# Designing a minibinder against an Hsp90 activator homologue

The target is the Activator of Hsp90 ATPase homologue 1/2-like C-terminal domain-containing protein from Inquilinus.

Target sequence: MTAVSPVRASITVDVPPDRAFETFTGELGRWWPLAYTYAGAELDTAVIEPRAGGLWFERDRAGRETAWGEIRAWEPPSRLVLSFAVGADRQPEPEARASEVEIRFLPGGSGTRIELEHRDFERHGDGAGKLRDGMASPQGWALILADFARYLRG

Starting binder: MEDFADFFRDLLERVREDEDRELDAREIARDLKERFGVDLDEDDVEVIIEIFREQEDDEDAERVALNLGAMLWMGYSPDEALELLIRMAEELR

A model of the two together, with the target as the first chain:
């Protein structure tokens, strides 16, 4: 078993936490980068179900749904925990192999500091290090959060 | 360590540095093939360069370059990655 360090990323947005949370979760399919979807050009939308025990998933234009993981904690407006059942090389994985993403929406000044921690990468097995390094890179969570911030601005 | 993000950010810098100068798309395509095994030909690279040139906003330009890198890292074929890049650029107009 190879130890794999977590990924941490953060960004500040100019809306209060309740709006940041609602936009992040309620409009996922409008801002999530296509690069990080199974459907790519055929994507219809992506969804976070608003409850613990729900799923987060994408739907393609043919109506096929592909799960990304489960909602492990739903604590609006401040905290969301997702399982990440997406493996290296764009392969879906069972929940038993899922890593975990925790997202906190913290009030700060005139807006919200969004803090993300992606952990438990070793659960993915042999691809864990490659996946962790990709999500830690400038094209990983940093890009995803930057896309969210851009969407919020308008 | 060489990765897609570094490659396309460097290409973006070269494109913006010499706006009126032609870059050698054939050489760039060869580099992509040799370094990463990516089959983007000269014509494909010229489309990428034009998209990078069209981005007036520095933040949008970086997002375009990083999204292309992410698509290839995620295992999209070069044709699919280019199609998605074109869509992204059209939405930024």
């Amino acid at each position: 078993m190879t130890a794999v360090s977590p990924v941490r990323a953060s960004i500040t947005v100019d809306v209060p936490p309740d709006r940041a949370f609602e936009t992040f979760t309620g409009e996922l399919g409008r801002w999530w980068p296509l690069a990080y979807t199974y459907a790519g050009a055929e994507l219809d939308t992506a969804v976070i179900e608003p409850r613990a025990g729900g799923l987060w998933f994408e739907r393609d234009r043919a109506g096929r749904e592909t799960a990304w993981g489960e909602i492990r904690a739903w604590e609006p407006p401040s905290r969301l925990v997702l399982s990440f059942a997406v493996g290296a090389d764009r392969q879906p994985e069972p929940e038993a192999r899922a890593s975990e993403v925790e997202i906190r929406f913290l009030p700060g000044g005139s807006g919200t500091r969004i803090e993300l921690e992606h952990r438990d990468f070793e659960r993915h097995g042999d691809g864990a290090g490659k996946l962790r390094d990709g999500m830690a890179s400038p094209q990983g969570w940093a890009l995803i959060l930057a896309d969210f911030a851009r969407y919020l601005r308008g | 360590m060489e990765d897609f993000a570094d490659f396309f950010r460097d290409l973006l810098e070269r494109v913006r540095e010499d706006e009126d100068r032609e870059l050698d798309a054939r050489e760039i395509a060869r580099d992509l093939k040799e370094r990463f095994g990516v089959d983007l030909d000269e014509d494909d690279v010229e489309v990428i360069i034009e998209i990078f040139r069209e981005q007036e906003d520095d933040e949008d330009a970086e997002r375009v370059a990083l999204n292309l890198g992410a698509m290839l890292w995620m295992g999209y074929s070069p044709d699919e990655a280019l199609e998605l890049l074109i869509r992204m650029a059209e939405e930024l107009r």

All structures and binding outcomes here come from computation, not experiment.

## Round 1

Problem: Binder Ala5 rests against target Gln139 and forms a backbone hydrogen bond to it. What does mutating Ala5 to Ile do?

Solution: The mutant is inferior by the score, so the starting design remains the running best. Ile5 touches target Ser137 instead of Gln139, and binder Trp73 loses target Tyr36 and Leu131. The branched side chain may be too bulky here.

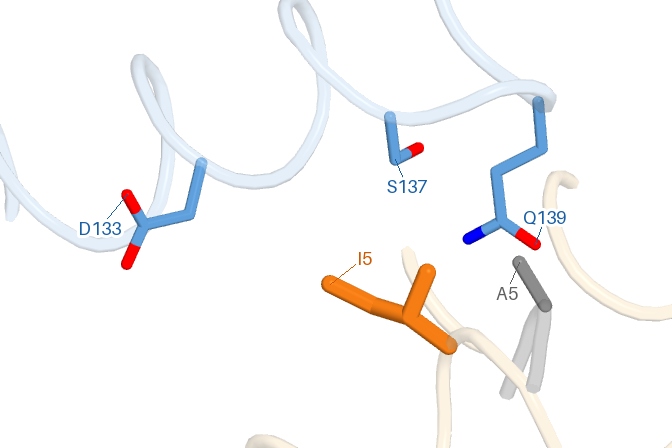
Ala5 to Ile near target Asp133, Ser137 and Gln139, with the old binder overlaid on the new pose (old side chain gray, new orange, target blue). Dashes in these pictures mark polar contacts in a single prediction; some don't hold up in repeat predictions, and the text doesn't count them.

## Round 2

Problem: Binder Met1 has no lasting contact with the target. Does mutating Met1 to Ser matter?

Solution: It is expected to enhance affinity, and Ser1 joins the running best. Serine finds no steady partner either, so contacts do not explain the gain.

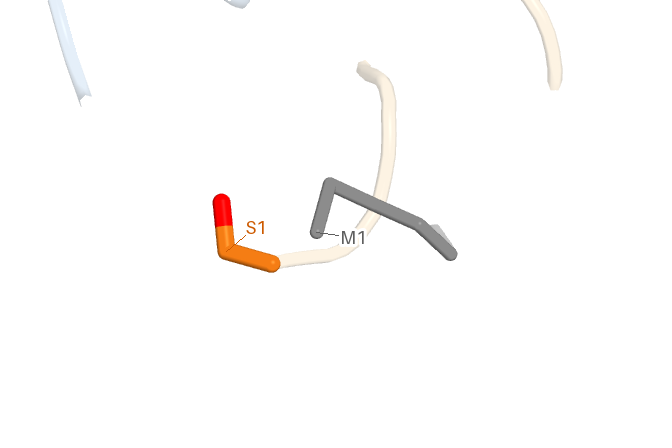
Met1 to Ser, with the old binder overlaid on the new pose and no target residue nearby.

## Round 3

Problem: Binder Phe4 grazes target Gln139. Binder Tyr76, in a loop, lies against target Ala35, Gly40 and Arg90 and hydrogen-bonds to Thr37 and Gly40. How do Phe4 to Glu and Tyr76 to His fare together?

Solution: The pair is superior by the score and is carried forward. Glu4 still only grazes target Gln139. His76 touches target Ala35 and hydrogen-bonds to the Ala35 and Thr37 backbones. Binder Leu66 gains target Gln139, while binder Trp73 gains packing and a backbone hydrogen bond with target Arg90. The smaller ring may allow closer seating, though neither mutation is tested alone.

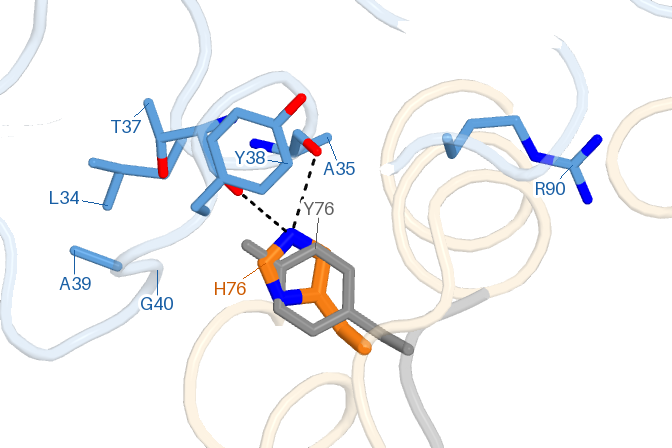
Tyr76 to His beside target Ala35, Thr37, Gly40 and Arg90.

## Round 4

Problem: Binder His76 bonds to target Ala35 and Thr37, while binder Arg87 touches target Ala41 near the similarly charged Arg61. What follows from His76 to Gln with Arg87 to Phe?

Solution: Affinity is expected to drop sharply, and neither is kept. Gln76 only skims the target loop, and Phe87 meets target Leu34. The lost hydrogen bonds probably outweigh any relief of charge repulsion.

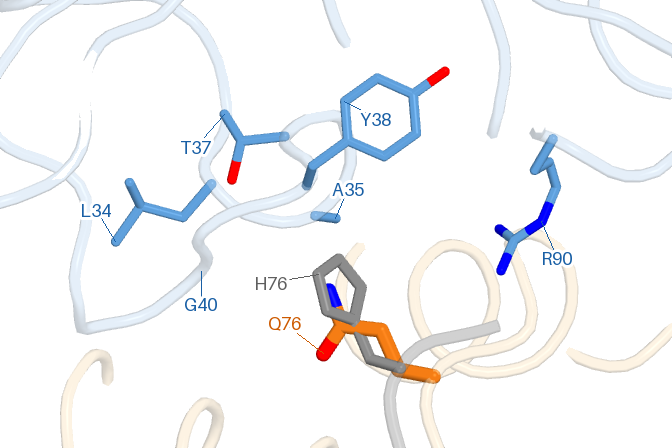
His76 to Gln near target Leu34, Ala35, Thr37 and Arg90.

## Round 5

Problem: Ala5, in the binder's first helix, still contacts and hydrogen-bonds to target Gln139. How does Ala5 to Val compare?

Solution: Valine is inferior by the score, so alanine stays. Val5 touches target Gln139 but lacks the backbone hydrogen bond. As with isoleucine, branching may disturb that bond's geometry.

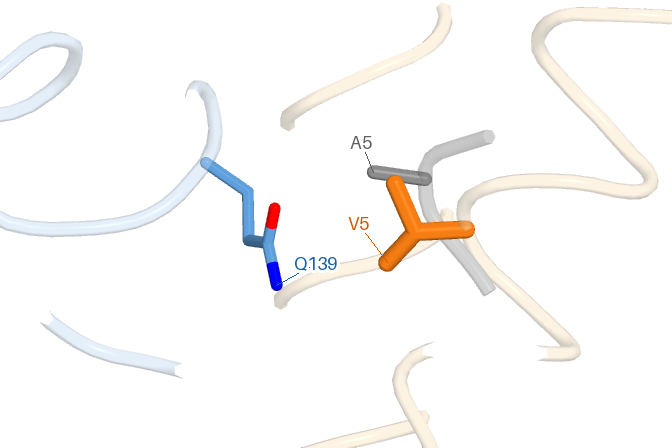
Ala5 to Val beside target Gln139.

## Round 6

Problem: In the binder's fifth helix, Glu83 brushes target Ala41, and Leu84 nestles against target Leu34, Gly40 and Ala41. What do Glu83 to Met and Leu84 to Arg do?

Solution: The score is about level, and the running best stands. Met83 has no steady partner, and Arg84 retains only target Leu34. New contacts from binder Asp3 and Arg9 to target Gln139 and Pro138, respectively, may compensate.

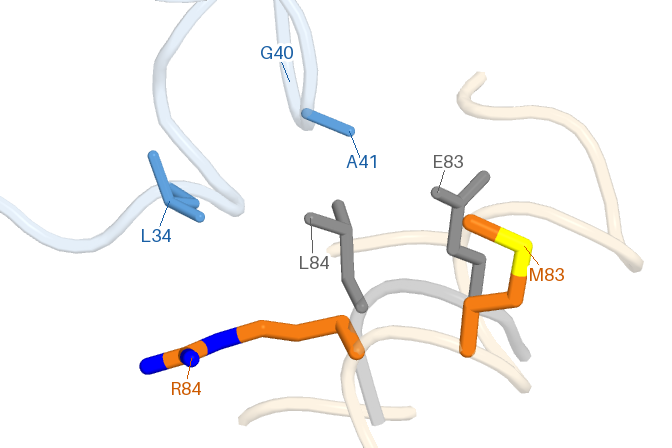
Glu83 to Met and Leu84 to Arg near target Leu34, Gly40 and Ala41.

## Round 7

Problem: Leu66, in the binder's fourth helix, sits against target Pro138, Gln139 and Leu143, and binder His76 bonds to target Ala35 and Thr37. What happens with Leu66 to Gln and His76 to Tyr?

Solution: The design is far inferior by the score and is dropped. Gln66 keeps only target Pro138. Tyr76 hydrogen-bonds to target Leu34, Thr37 and Arg90, but binder Trp73 loses that arginine. Polar glutamine probably suits the nonpolar patch poorly, though either mutation could contribute.

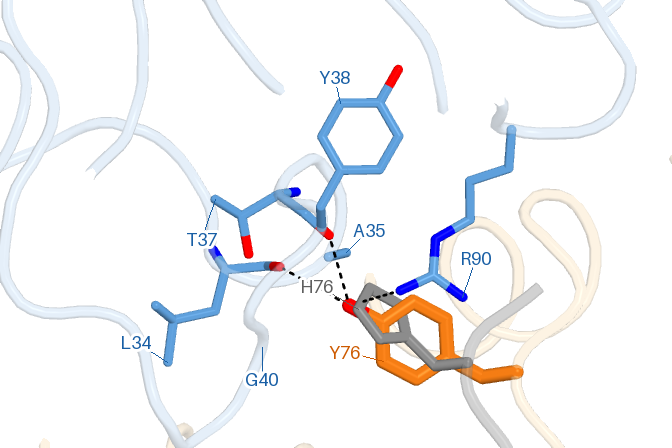
His76 to Tyr near target Leu34, Thr37 and Arg90.

## Round 8

Problem: Binder Leu66 spans target Pro138, Gln139 and Leu143. What does an aromatic replacement, Leu66 to Phe, bring?

Solution: It is expected to reduce affinity greatly, so leucine stays. Phe66 merely grazes target Gln139, and binder Trp73 loses target Leu131 and Met135. Hydrophobicity alone seems insufficient, as the rigid ring probably does not fit.

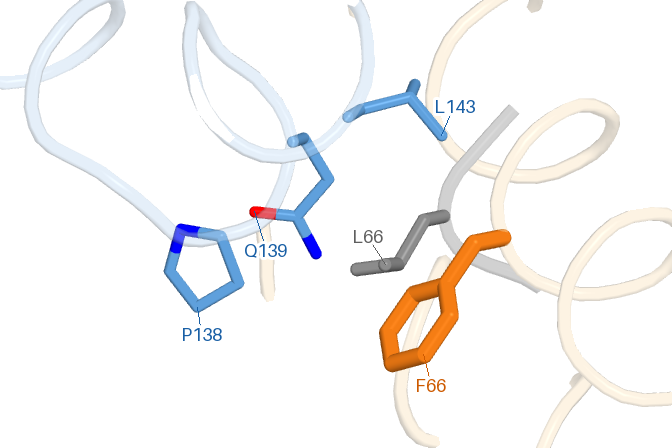
Leu66 to Phe beside target Pro138, Gln139 and Leu143.

## Round 9

Problem: Binder Glu80 hydrogen-bonds to the backbone of target Ala41, which binder Arg87 also touches, close to target Arg61. How do Glu80 to Leu and Arg87 to Asp perform?

Solution: By the score, the pair is inferior and is set aside. Neither new residue holds a target contact, although binder Glu59 gains a salt bridge with target Arg150. Losing both links to Ala41 plausibly costs more than the charge reversal offers.

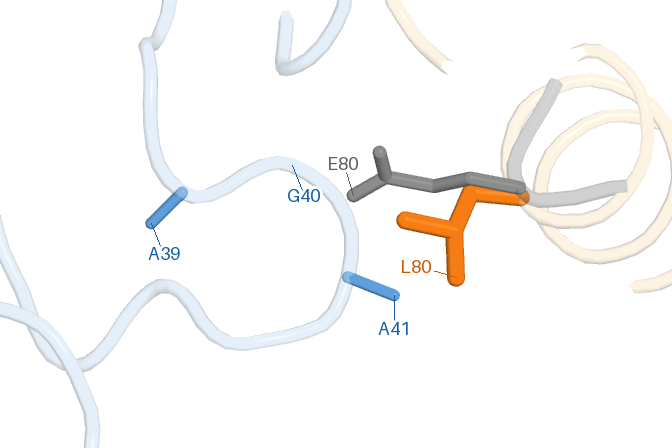
Glu80 to Leu near target Ala39, Gly40 and Ala41.

## Round 10

Problem: Binder Met74, in the fourth helix, leans on target Tyr36 and Arg90, and binder Leu84 on target Leu34, Gly40 and Ala41. What results from Met74 to Ala with Leu84 to Phe?

Solution: They are expected to reduce affinity and are not kept. Ala74 retains only target Tyr36, and Phe84 only target Leu34. Alanine may be too short and phenylalanine poorly shaped, but their effects are not separated.

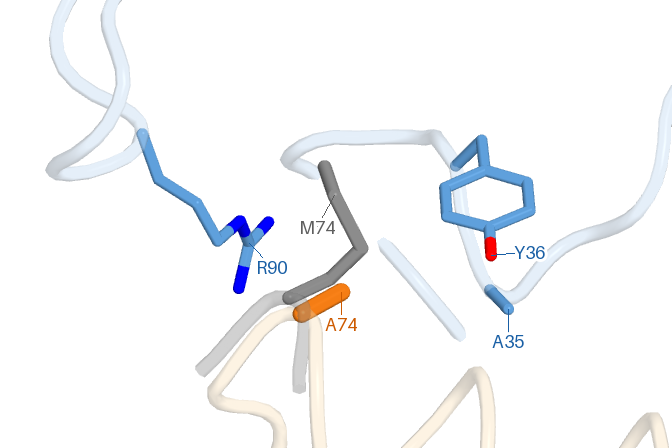
Met74 to Ala near target Ala35, Tyr36 and Arg90.

## Round 11

Problem: Starting from those same contacts of binder Met74 and Leu84, what about Met74 to Gly with Leu84 to Phe?

Solution: This version is far inferior by the score, leaving the running best unchanged. Gly74 makes only a backbone hydrogen bond to target Arg90, and Phe84 again touches only target Leu34. Since the previous round shares Phe84, the steeper fall points to glycine, which offers no side chain and tends to destabilize helices.

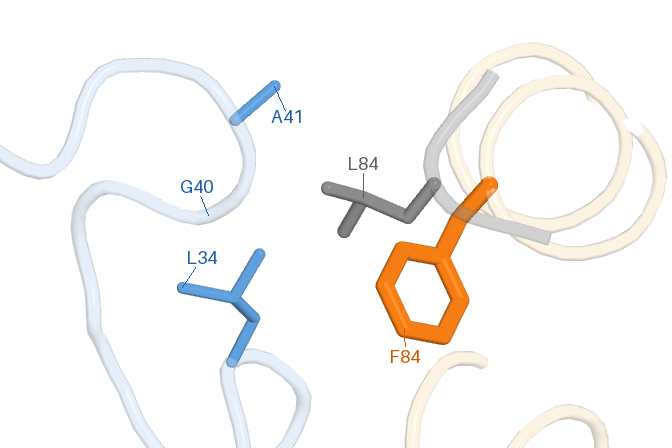
Leu84 to Phe beside target Leu34, Gly40 and Ala41.

## Round 12

Problem: Binder Leu66 contacts target Pro138, Gln139 and Leu143. How does a smaller aliphatic choice, Leu66 to Val, fare?

Solution: A large reduction in affinity is expected, and leucine remains. Val66 misses target Pro138, and binder Glu80 loses its bond to target Ala41. Valine is probably too short to cover the patch.

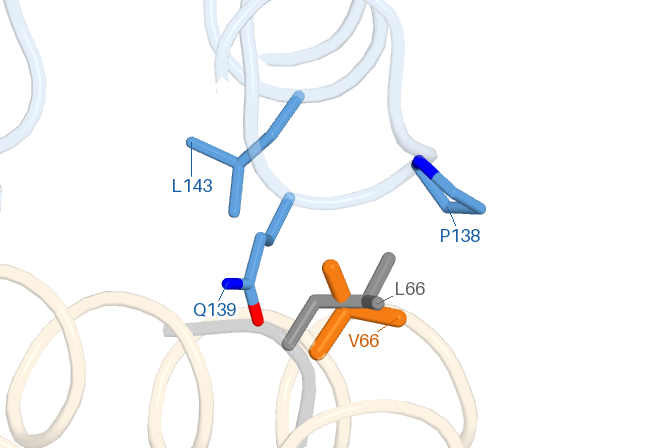
Leu66 to Val beside target Pro138, Gln139 and Leu143.

## Round 13

Problem: Glu80, in the binder's fifth helix, bonds to the backbone of target Ala41. What is the effect of Glu80 to Pro?

Solution: Proline is inferior by the score and is discarded. It makes no stable target contact. Like leucine, its side chain cannot accept a hydrogen bond, which suggests that this bond matters.

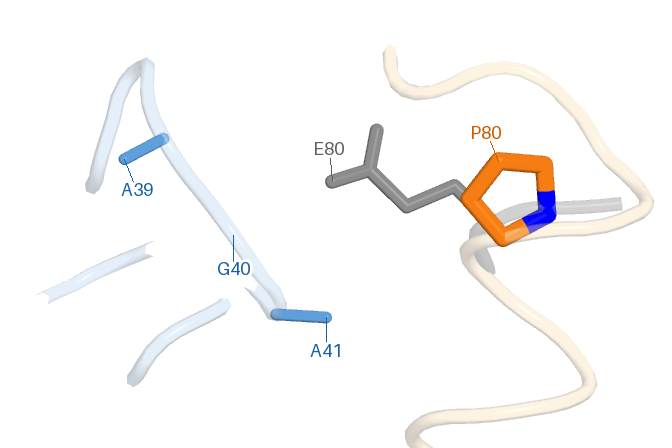
Glu80 to Pro near target Ala39, Gly40 and Ala41.

## Round 14

Problem: Binder Leu66 covers target Pro138, Gln139 and Leu143, while binder His76 touches target Ala35 and bonds to its loop. What comes of Leu66 to Gln with His76 to Arg?

Solution: The pair is expected to reduce affinity markedly and is dropped. Arg76 bonds to the backbones of target Leu34, Ala35 and Thr37, but Gln66 keeps only target Leu143. Lost leucine packing is a likely cause, though arginine is not tested alone.

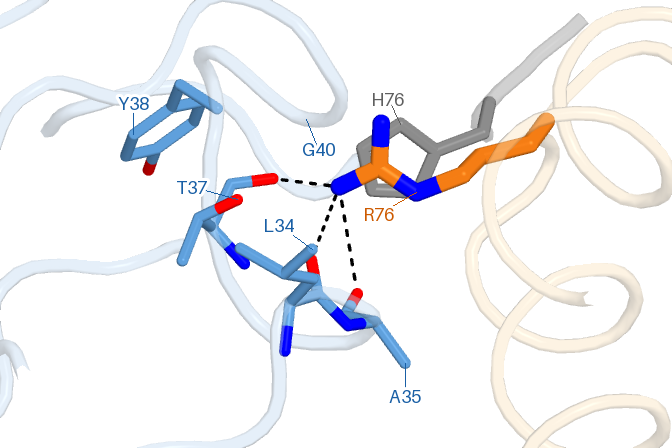
His76 to Arg near target Leu34, Ala35 and Thr37.

## Round 15

Problem: Binder Met74 rests on target Tyr36 and Arg90. What does Met74 to Trp change?

Solution: Predicted affinity is about the same, so methionine stays. Trp74 keeps both partners and adds target Val86. The site appears to accept extra bulk without rewarding it.

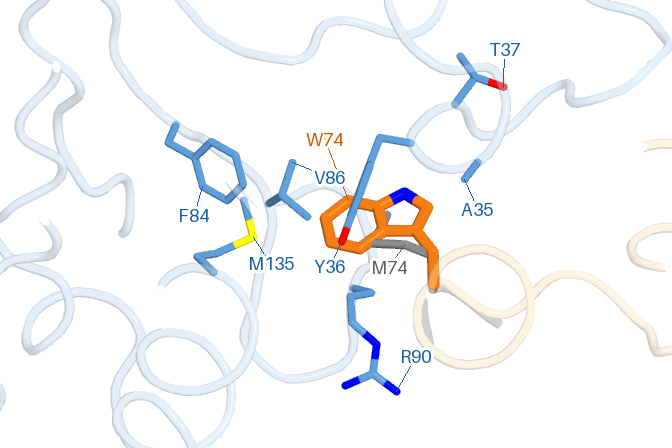
Met74 to Trp among target Tyr36, Val86 and Arg90.

## Round 16

Problem: Arg9, in the binder's first helix, lightly brushes target Pro138. How does Arg9 to Leu compare?

Solution: The two are comparable by the score, and arginine remains. Leu9 has no persistent target contact, suggesting that the original touch contributes little.

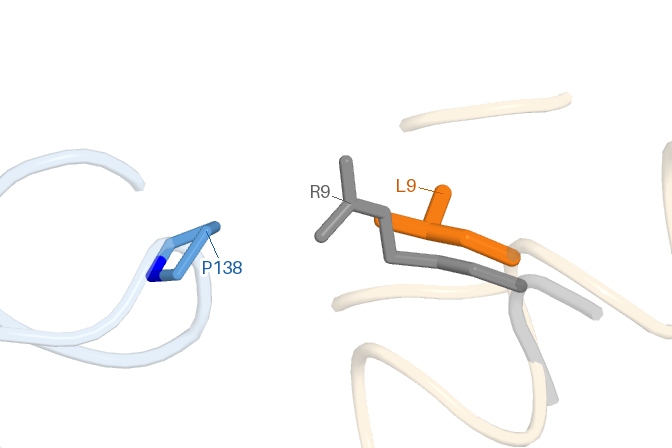
Arg9 to Leu near target Pro138.

## Round 17

Problem: Binder Leu66 lies across target Pro138, Gln139 and Leu143. What happens when Leu66 to Gly removes its side chain?

Solution: The mutant is far inferior by the score and is not kept. Gly66 scarcely reaches target Gln139 and Leu143, probably leaving a gap and loosening the binder's helix.

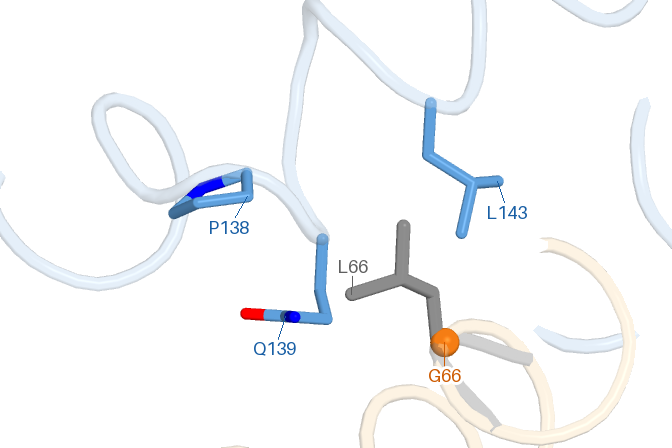
Leu66 to Gly beside target Pro138, Gln139 and Leu143.

## Round 18

Problem: Binder Asp3 skims target Ser137 and Gln139, and binder Glu4 skims the latter. What do Asp3 to Ser and Glu4 to Pro do?

Solution: Expected affinity hardly moves, and the running best stands. Neither new residue steadily contacts the target, while binder Trp73 gains target Gln139. Both positions seem peripheral.

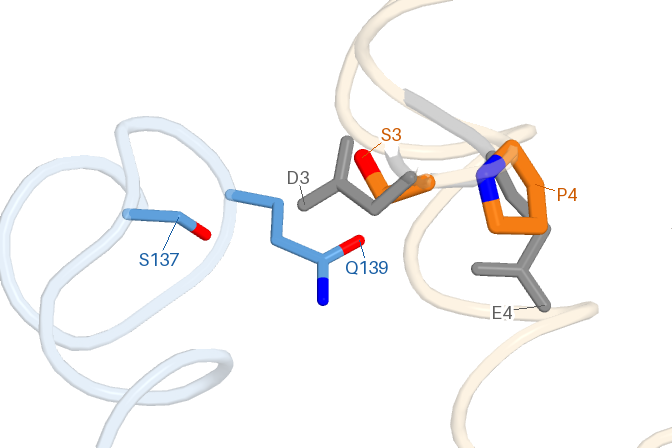
Asp3 to Ser and Glu4 to Pro near target Ser137 and Gln139.

## What this target wants

The best design overall comes from round 3 and carries Met1 to Ser, Phe4 to Glu and Tyr76 to His. It is superior to the start by the score, and its interface is predicted with confidence.

Final binder: SEDEADFFRDLLERVREDEDRELDAREIARDLKERFGVDLDEDDVEVIIEIFREQEDDEDAERVALNLGAMLWMGHSPDEALELLIRMAEELR

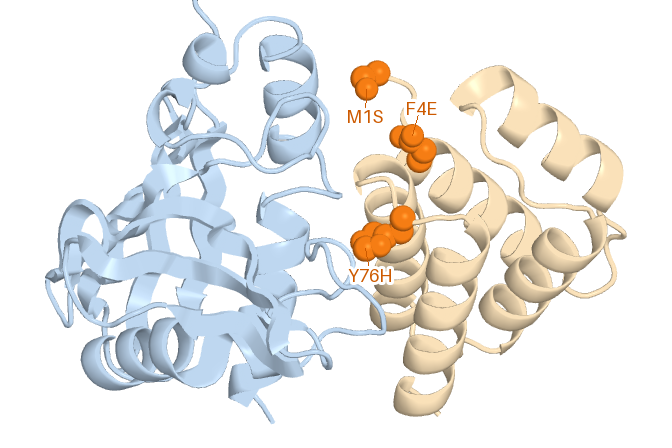
The final complex, with the target pale blue, the binder pale orange and side chains that differ from the start as orange spheres.

The predictions favor an interface built on the binder's fourth helix. Position 66 calls for leucine against target Pro138, Gln139 and Leu143, since every design with a smaller, aromatic or polar replacement fares far worse. Position 74 suits a large hydrophobic side chain, methionine or tryptophan, reaching target Tyr36 and Arg90. Binder Trp73 lies against target Tyr36, Arg90, Leu131, Gly134 and Met135, and binder Arg63 forms a salt bridge with target Asp147, though neither is tested by mutation.

Along the target loop from Leu34 to Ala41, the predictions favor binder His76 and Glu80 hydrogen-bonding to the backbone, with Leu84 and Arg87 packed alongside. Beside target Gln139, they favor a small alanine at binder position 5. They disfavor branched side chains there, very short ones at 74, and ones at 80 that cannot hydrogen-bond.